# Mutating a nanobody against a BrnT family toxin

Target, a BrnT family toxin from Actinomycetes: MGSPADAEFLEIDERNELHITKHGITAAELEQVFENYPVWAPNRRGRTATYLMVGRTFGGRPVIAAVFYDEMRRVVRPISVRECTQAEINKWL

Starting nanobody, numbered sequentially along the chain: QVQLQESGGGLVQPGGSLRLSCIASGRTSSISVVGWFRQVPGKERTFVSGIGSRRGITYYVNSVKGRFTISRDRAKNTVYLQMNSLKPEDTAVYYCAAEEGGRGYDYWGQGTQVTVSS

Folding the sequences together gives this model.
Amino acid sequence: MGSPADAEFLEIDERNELHITKHGITAAELEQVFENYPVWAPNRRGRTATYLMVGRTFGGRPVIAAVFYDEMRRVVRPISVRECTQAEINKWL
Amino acid sequence: QVQLQESGGGLVQPGGSLRLSCIASGRTSSISVVGWFRQVPGKERTFVSGIGSRRGITYYVNSVKGRFTISRDRAKNTVYLQMNSLKPEDTAVYYCAAEEGGRGYDYWGQGTQVTVSS
Repeated sequence: MGSPADAEFLEIDERNELHITKHGITAAELEQVFENYPVWAPNRRGRTATYLMVGRTFGGRPVIAAVFYDEMRRVVRPISVRECTQAEINKWL
Repeated sequence: QVQLQESGGGLVQPGGSLRLSCIASGRTSSISVVGWFRQVPGKERTFVSGIGSRRGITYYVNSVKGRFTISRDRAKNTVYLQMNSLKPEDTAVYYCAAEEGGRGYDYWGQGTQVTVSS
């Protein structure tokens, strides 16, 4: 039973980039969050293998993402991405 | 604890180059990101560039892309900022800073002055 903390890659492509960047977080910023030791949690409102990735960009932006984790490929695929609320900063960061 | 020390600032003419150094000491194995920030008097510090410890991902704000390069020498625990094609608007005190485990920038150097003037 693998954890998304074991993921090797963050998967962003033509199919998901437009909707995951619609709140002003760029793909480059999301790669920074993935690099920067994010917090991982089960996404209680999501489907099986869906997680929250919560962390900071290198410039300090607090980001929360819902992601799908493909354990077999060790790949994390973002579903939705936005800046954290203050409550989420307090809870996770 | 982590201690950071910058060097390499100075006075340079527009179009010139400088290389800043940030030497880290102490418990450096826990550093997740080293970032460069700059500050003009009367304004807040602003992020310039950063480099991650895991995969070495680099990032630059748009105003410095193509002119500044961040790099790391792991053996010397040193991060560099190569600044080329300097402009008067790059004049600022430059700080290096470090994040520990993604928890925000808690460690800061003393700052080094960069002045770009004819």

All structures and outcomes here are computed, not measured by experiment.

## Tyr59→Leu

Problem: Summarise the predicted binding consequence of Tyr59→Leu in the binder's CDR2.

Solution: Greatly reduced binding. Leucine keeps tyrosine's contact with the target's Gln32 and adds Phe58, so the contacts do not explain the drop. The broad aromatic ring may matter here. The starting design remains the running best.

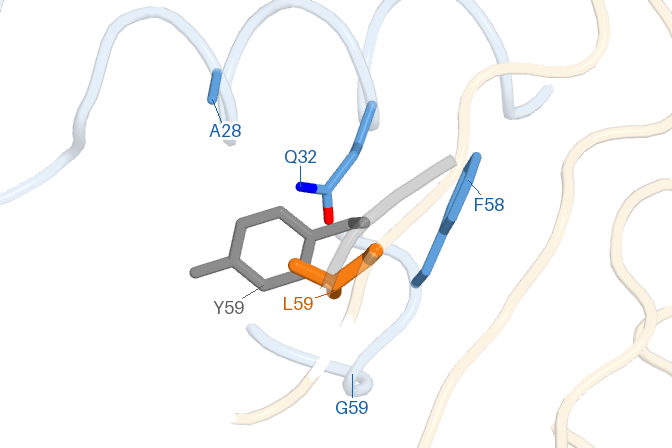
Tyr59→Leu near the target's Gln32 and Phe58, with the old side chain gray, the new one orange and target residues blue. Throughout, dashed lines are the polar contacts of just the one model drawn; the description keeps to bonds found in a majority of the models.

## Arg103→Lys

Problem: Would Arg103→Lys in CDR3 make predicted binding worse or better?

Solution: Neither. Arginine only grazes the target's Arg56, and lysine finds no stable contact, so little seems to be at stake. Arg103 stays.

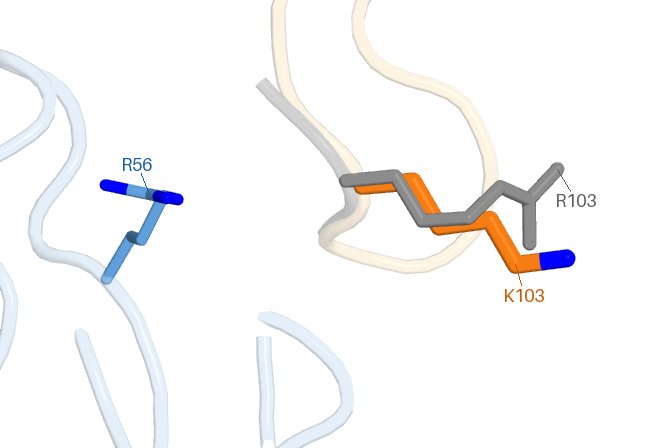
Arg103→Lys beside the target's Arg56.

## Arg55→Gly

Problem: Tell me whether Arg55→Gly in CDR2 leaves predicted binding better or worse than the running best.

Solution: Far worse. Arginine forms salt bridges with the target's helical Glu31 and Glu35 and rests against Phe34. Glycine keeps only a backbone hydrogen bond to Glu35. This acidic patch probably favors a long, positive side chain, and Arg55 stays.

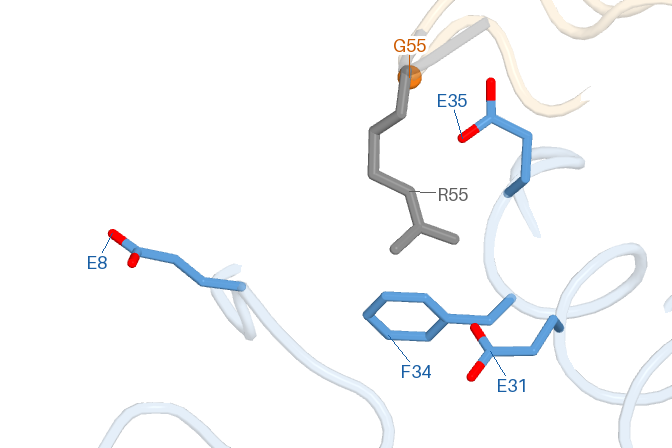
Arg55→Gly near the target's Glu31, Phe34 and Glu35.

## Gly102→Pro

Problem: If CDR3 carried Gly102→Pro, would predicted binding get stronger?

Solution: Yes. Glycine merely brushes the target's Asn36, Tyr37 and Arg56. Proline nestles against the target's Gly55, Arg56 and Leu93, and its backbone hydrogen-bonds to Arg56. The ring plausibly fills space and steadies the loop. This mutant becomes the running best.

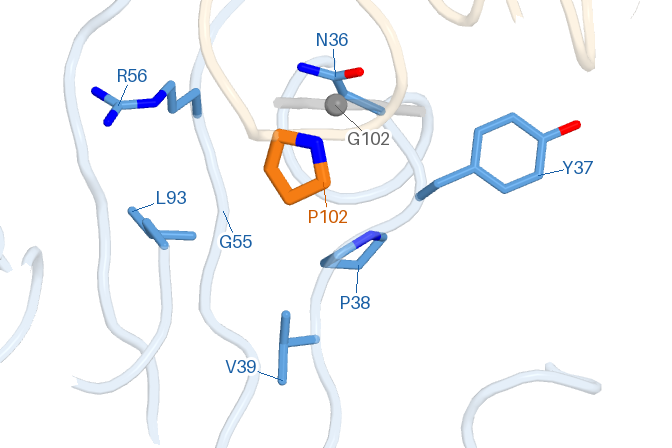
Gly102→Pro among the target's Gly55, Arg56 and Leu93.

## Arg55→Gly/Ile57→Met/Pro102→Asp

Problem: Summarise the predicted effect of Arg55→Gly/Ile57→Met/Pro102→Asp, spanning CDR2 and CDR3.

Solution: Greatly reduced binding. The mutant cannot be placed reliably on the target, so its contacts are unknown. Arg55→Gly is costly alone and probably contributes, but the role of replacing Ile57, which touches the target's Glu35 and Phe58, is unclear. None is kept.

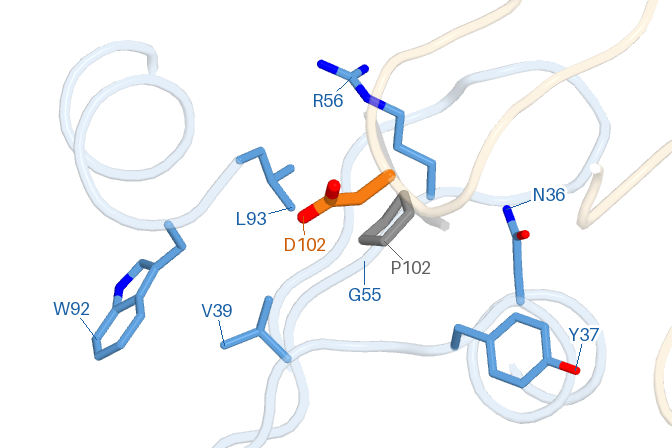
Pro102→Asp, one of this mutant's changes, near the target's Gly55, Arg56 and Leu93.

## Pro102→Thr

Problem: Would Pro102→Thr make the binder worse or better at binding in the model?

Solution: Worse. Threonine touches the target's Gly55 and hydrogen-bonds to the Arg56 backbone, but loses proline's close fit against Arg56 and Leu93. Its branched shape may suit the site less well. Pro102 stays.

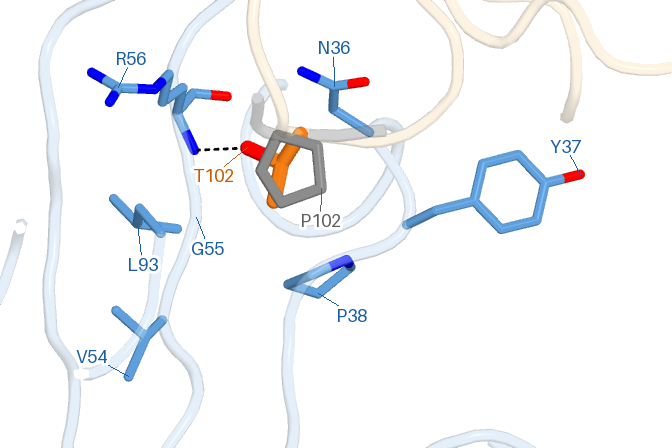
Pro102→Thr beside the target's Gly55, Arg56 and Leu93.

## Pro102→Ser

Problem: Tell me whether Pro102→Ser is expected to bind better or worse than the running best.

Solution: Neither; binding looks about equal. Serine gives up the target's Leu93 but stays against Gly55 and Arg56, hydrogen-bonding with Asn36 and Arg56. These polar contacts may compensate for the missing ring. Pro102 stays.

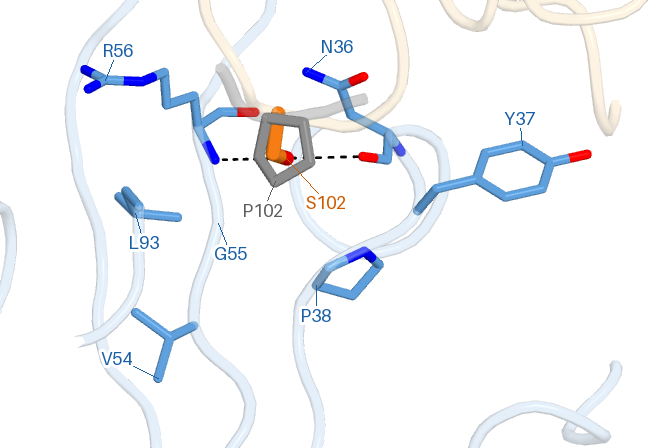
Pro102→Ser near the target's Asn36, Gly55 and Arg56.

## Pro102→Asp

Problem: If the binder carried Pro102→Asp alone, would computed binding get stronger?

Solution: No, it would weaken sharply. Of proline's partners on the target, aspartate keeps only Gly55, and it forms no salt bridge with Arg56. An unpaired charge is probably costly here. Pro102 stays.

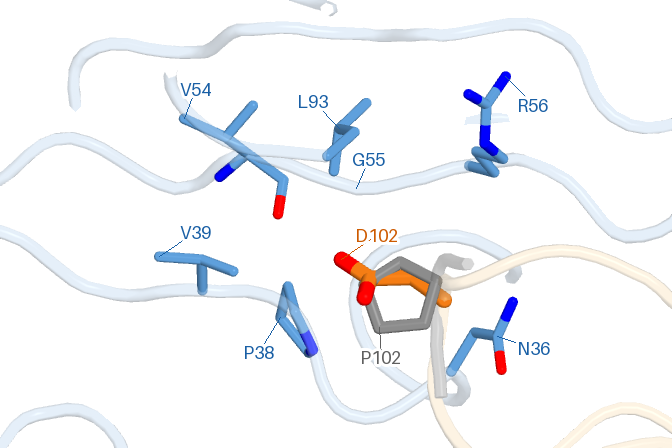
Pro102→Asp beside the target's Gly55 and Arg56.

## Arg54→Lys/Ile57→Leu/Arg103→Tyr

Problem: Summarise the predicted consequence of Arg54→Lys/Ile57→Leu/Arg103→Tyr, in CDR2 and CDR3.

Solution: Enhanced binding. Lys54 stays against the target's Glu35 and Tyr37 but loses arginine's hydrogen bond to the Phe34 backbone. Leu57 keeps the target's Glu35 and Phe58, reaches Glu31 and Gln32, and adds a backbone hydrogen bond to Glu35. Tyr103 settles against the target's nonpolar Val39 and Leu93. Broader surface contact may explain the gain, though no single mutation can be credited. All three enter the running best.

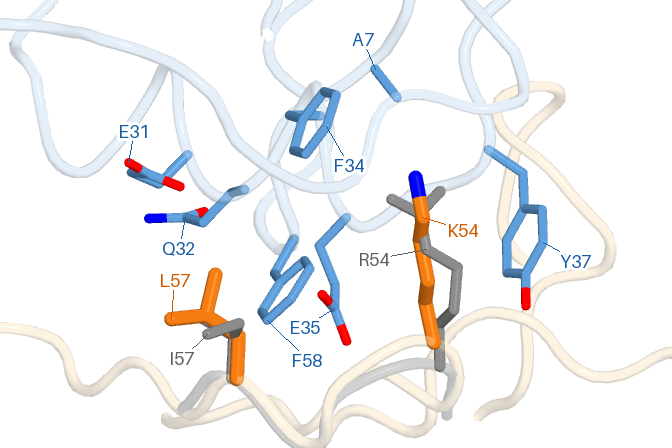
Arg54→Lys and Ile57→Leu near the target's Glu31, Gln32, Glu35 and Tyr37.

## Tyr103→Pro

Problem: Would Tyr103→Pro make modelled binding worse or better?

Solution: Much worse. Proline trades the target's Val39 and Leu93 for Asn36 and Arg56. The binder's Ser32 and Leu57 also lose hydrogen bonds, and Pro102 leaves the target's Gly55. Consecutive prolines may distort CDR3 and shift the interface. Tyr103 stays.

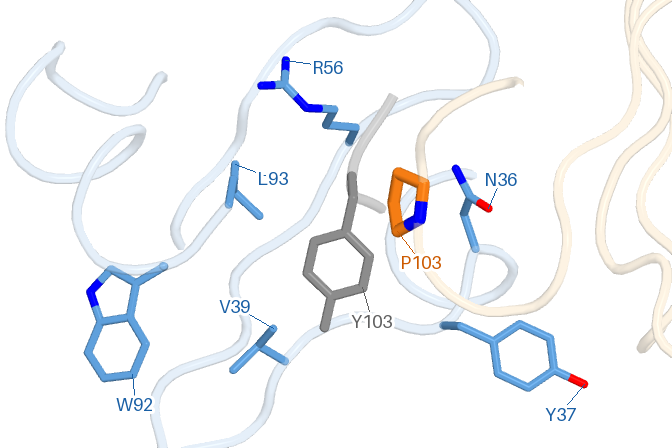
Tyr103→Pro near the target's Asn36, Val39, Arg56 and Leu93.

## Ser32→Ala

Problem: Tell me whether Ser32→Ala in CDR1 leaves predicted binding better or worse than the running best.

Solution: Neither; it is about the same. Alanine still touches the target's Tyr37, and serine's hydrogen bond to Asn36 appears dispensable. Ser32 stays.

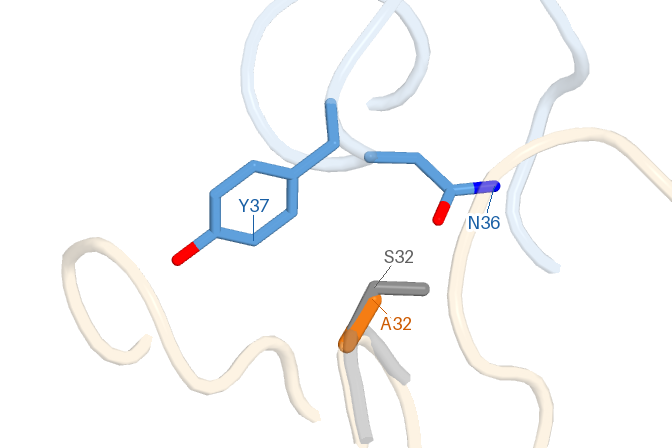
Ser32→Ala beside the target's Asn36 and Tyr37.

## Gly50→Leu/Tyr59→Asp/Tyr105→Ser

Problem: With Gly50→Leu/Tyr59→Asp/Tyr105→Ser, across CDR2 and CDR3, would predicted binding get stronger?

Solution: No, it would weaken greatly, and no dependable bound arrangement emerges. In the running best, both tyrosines lie against the target's Phe58, Tyr105 hydrogen-bonds to its backbone, and Gly50 skims it. Removing the rings while adding bulk could disrupt this cluster, but the effects cannot be separated. None is kept.

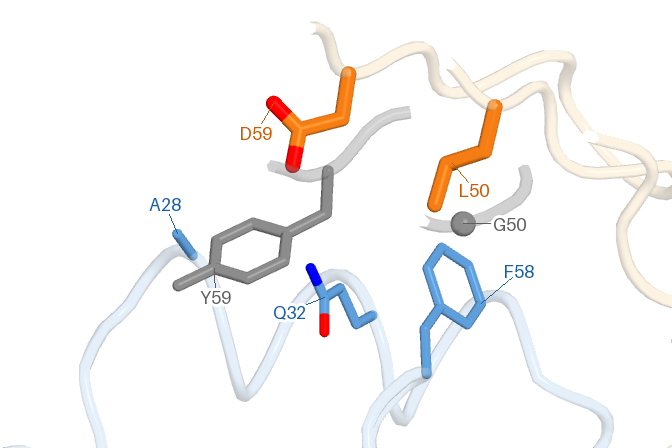
Gly50→Leu and Tyr59→Asp near the target's Gln32 and Phe58.

## Tyr103→Ala

Problem: Summarise the expected binding consequence of Tyr103→Ala.

Solution: Reduced binding. Alanine loses the target's Val39 and Leu93 and only brushes Arg56. This suggests that the tyrosine ring contributes by covering nonpolar surface. Tyr103 stays.

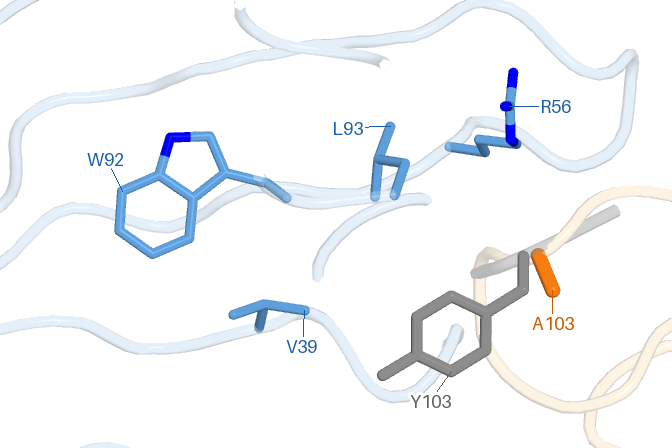
Tyr103→Ala near the target's Val39, Arg56 and Leu93.

## Ser32→Arg/Tyr59→Ser/Gly104→Ser

Problem: Would Ser32→Arg/Tyr59→Ser/Gly104→Ser, one mutation per CDR, make predicted binding worse or better?

Solution: Worse. Arg32 keeps the target's Tyr37 but loses the bond to Asn36. Ser59 retains tyrosine's partners and hydrogen-bonds to the target's Gln32, while Ser104 loses glycine's faint contact with Arg56. The binder's Tyr103 gains hydrogen bonds, but Pro102 loses its hold on the target's Gly55 and Arg56. That shift or the missing ring at 59 could be responsible. None is kept.

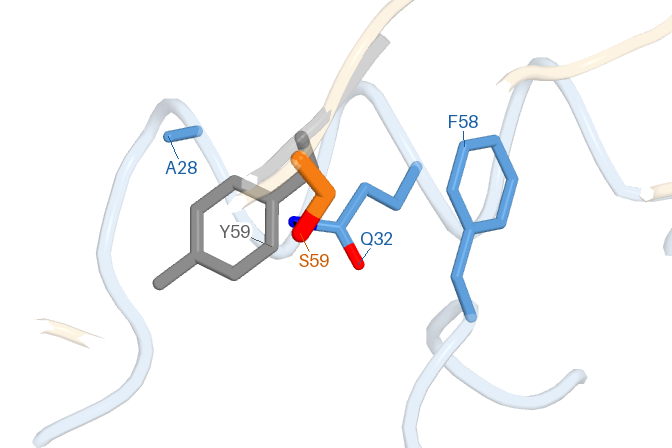
Tyr59→Ser, one of this mutant's changes, beside the target's Gln32 and Phe58.

## Lys54→Arg/Leu57→Ile/Pro102→Thr

Problem: Tell me whether Lys54→Arg/Leu57→Ile/Pro102→Thr is predicted to bind better or worse than the running best.

Solution: Far worse. Arg54 regains its bond to the target's Phe34 backbone, but Ile57 loses Glu31 and Gln32, and Thr102 loses the target's Gly55. The binder's Arg55 also lets go of Glu31, and Tyr103 leaves Val39 and Leu93. Pro102→Thr is unfavorable alone on an earlier background, so the two reversions cannot take the blame with any certainty. None is kept.

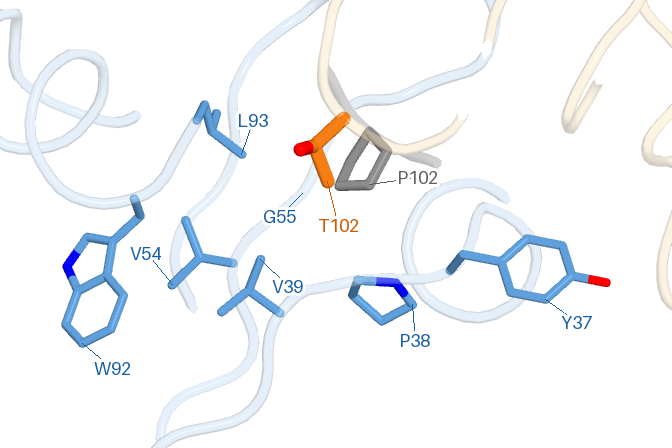
Pro102→Thr, one of this mutant's changes, near the target's Val39, Gly55 and Leu93.

## Arg55→Lys

Problem: If the binder carried Arg55→Lys, would modelled binding get stronger?

Solution: No, it would stay about the same. Lysine loses the salt bridges to the target's Glu31 and Glu35, but keeps the backbone bond to Glu35 and reaches the Glu8 backbone. Given glycine's result, length or positive charge seems to matter more than those particular bridges. Arg55 stays.

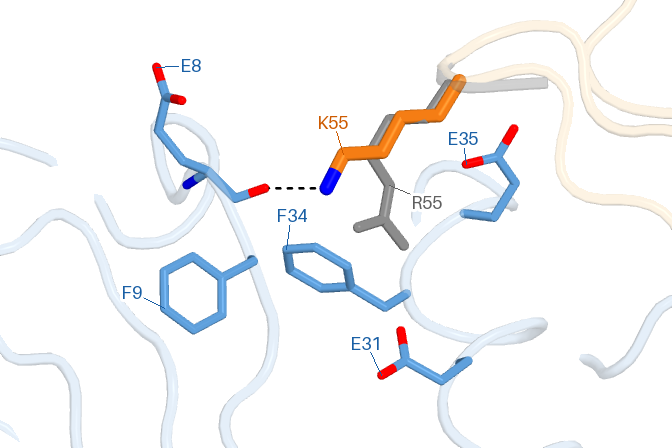
Arg55→Lys near the target's Glu8, Glu31 and Glu35.

## Glu99→Met

Problem: Summarise the predicted binding consequence of Glu99→Met in CDR3.

Solution: Enhanced binding. Glutamate hydrogen-bonds to the target's Asn36, whereas methionine lies against Phe58. A flexible, nonpolar side chain probably suits this aromatic neighbor better than a charge does. The binder's Pro102 also gains the target's Tyr37, although Tyr59 loses Phe58, Tyr103 loses Val39, and Leu57 loses its backbone bond to Glu35. This mutant becomes the running best.

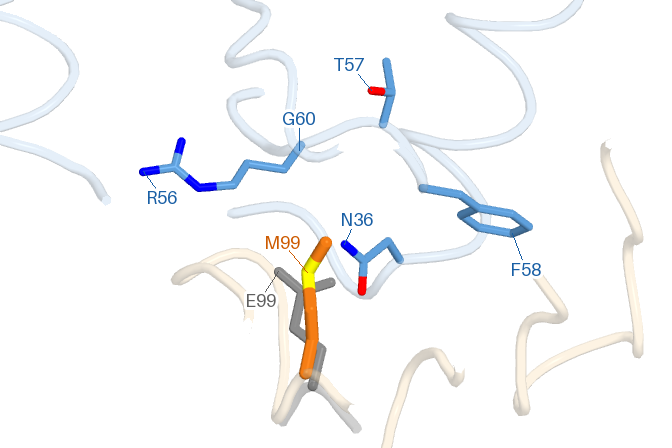
Glu99→Met beside the target's Asn36 and Phe58.

## The overall best design

The best design carries Arg54→Lys/Ile57→Leu/Glu99→Met/Gly102→Pro/Arg103→Tyr. It is predicted to bind far better than the starting nanobody, with a confidently modelled interface.

Its sequence: QVQLQESGGGLVQPGGSLRLSCIASGRTSSISVVGWFRQVPGKERTFVSGIGSKRGLTYYVNSVKGRFTISRDRAKNTVYLQMNSLKPEDTAVYYCAAMEGPYGYDYWGQGTQVTVSS

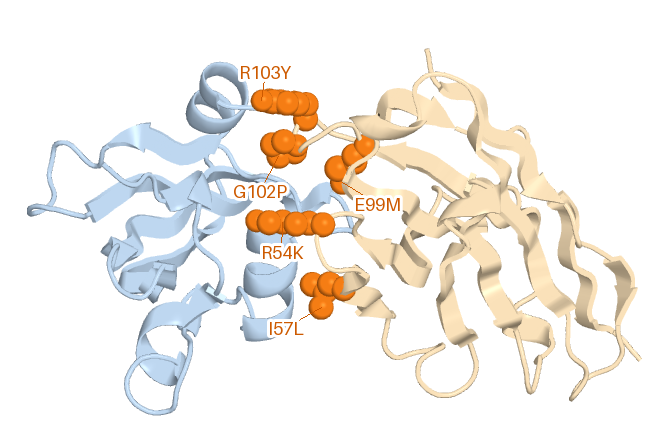
The final complex, with the target pale blue, the binder pale orange and side chains that differ from the start as orange spheres.

## What this target wants from a binder

The predictions favor nonpolar and aromatic side chains around the target's Phe58, supplied by the binder's Val33, Phe47, Leu57, Met99 and Tyr105. Of these positions, only 99 is tested alone.

Along the target's acidic helix, binder positions 54 to 56 make backbone hydrogen bonds to Glu35. The predictions favor arginine or lysine at 55, and tyrosine at 59 against the target's Gln32.

In CDR3, they favor proline or serine at 102, beside the target's Gly55 and Arg56, and tyrosine at 103 against its Leu93. CDR1 position 32 accepts serine or alanine.

They disfavor glycine at 55, leucine at 59, threonine and especially aspartate at 102, and alanine and especially proline at 103.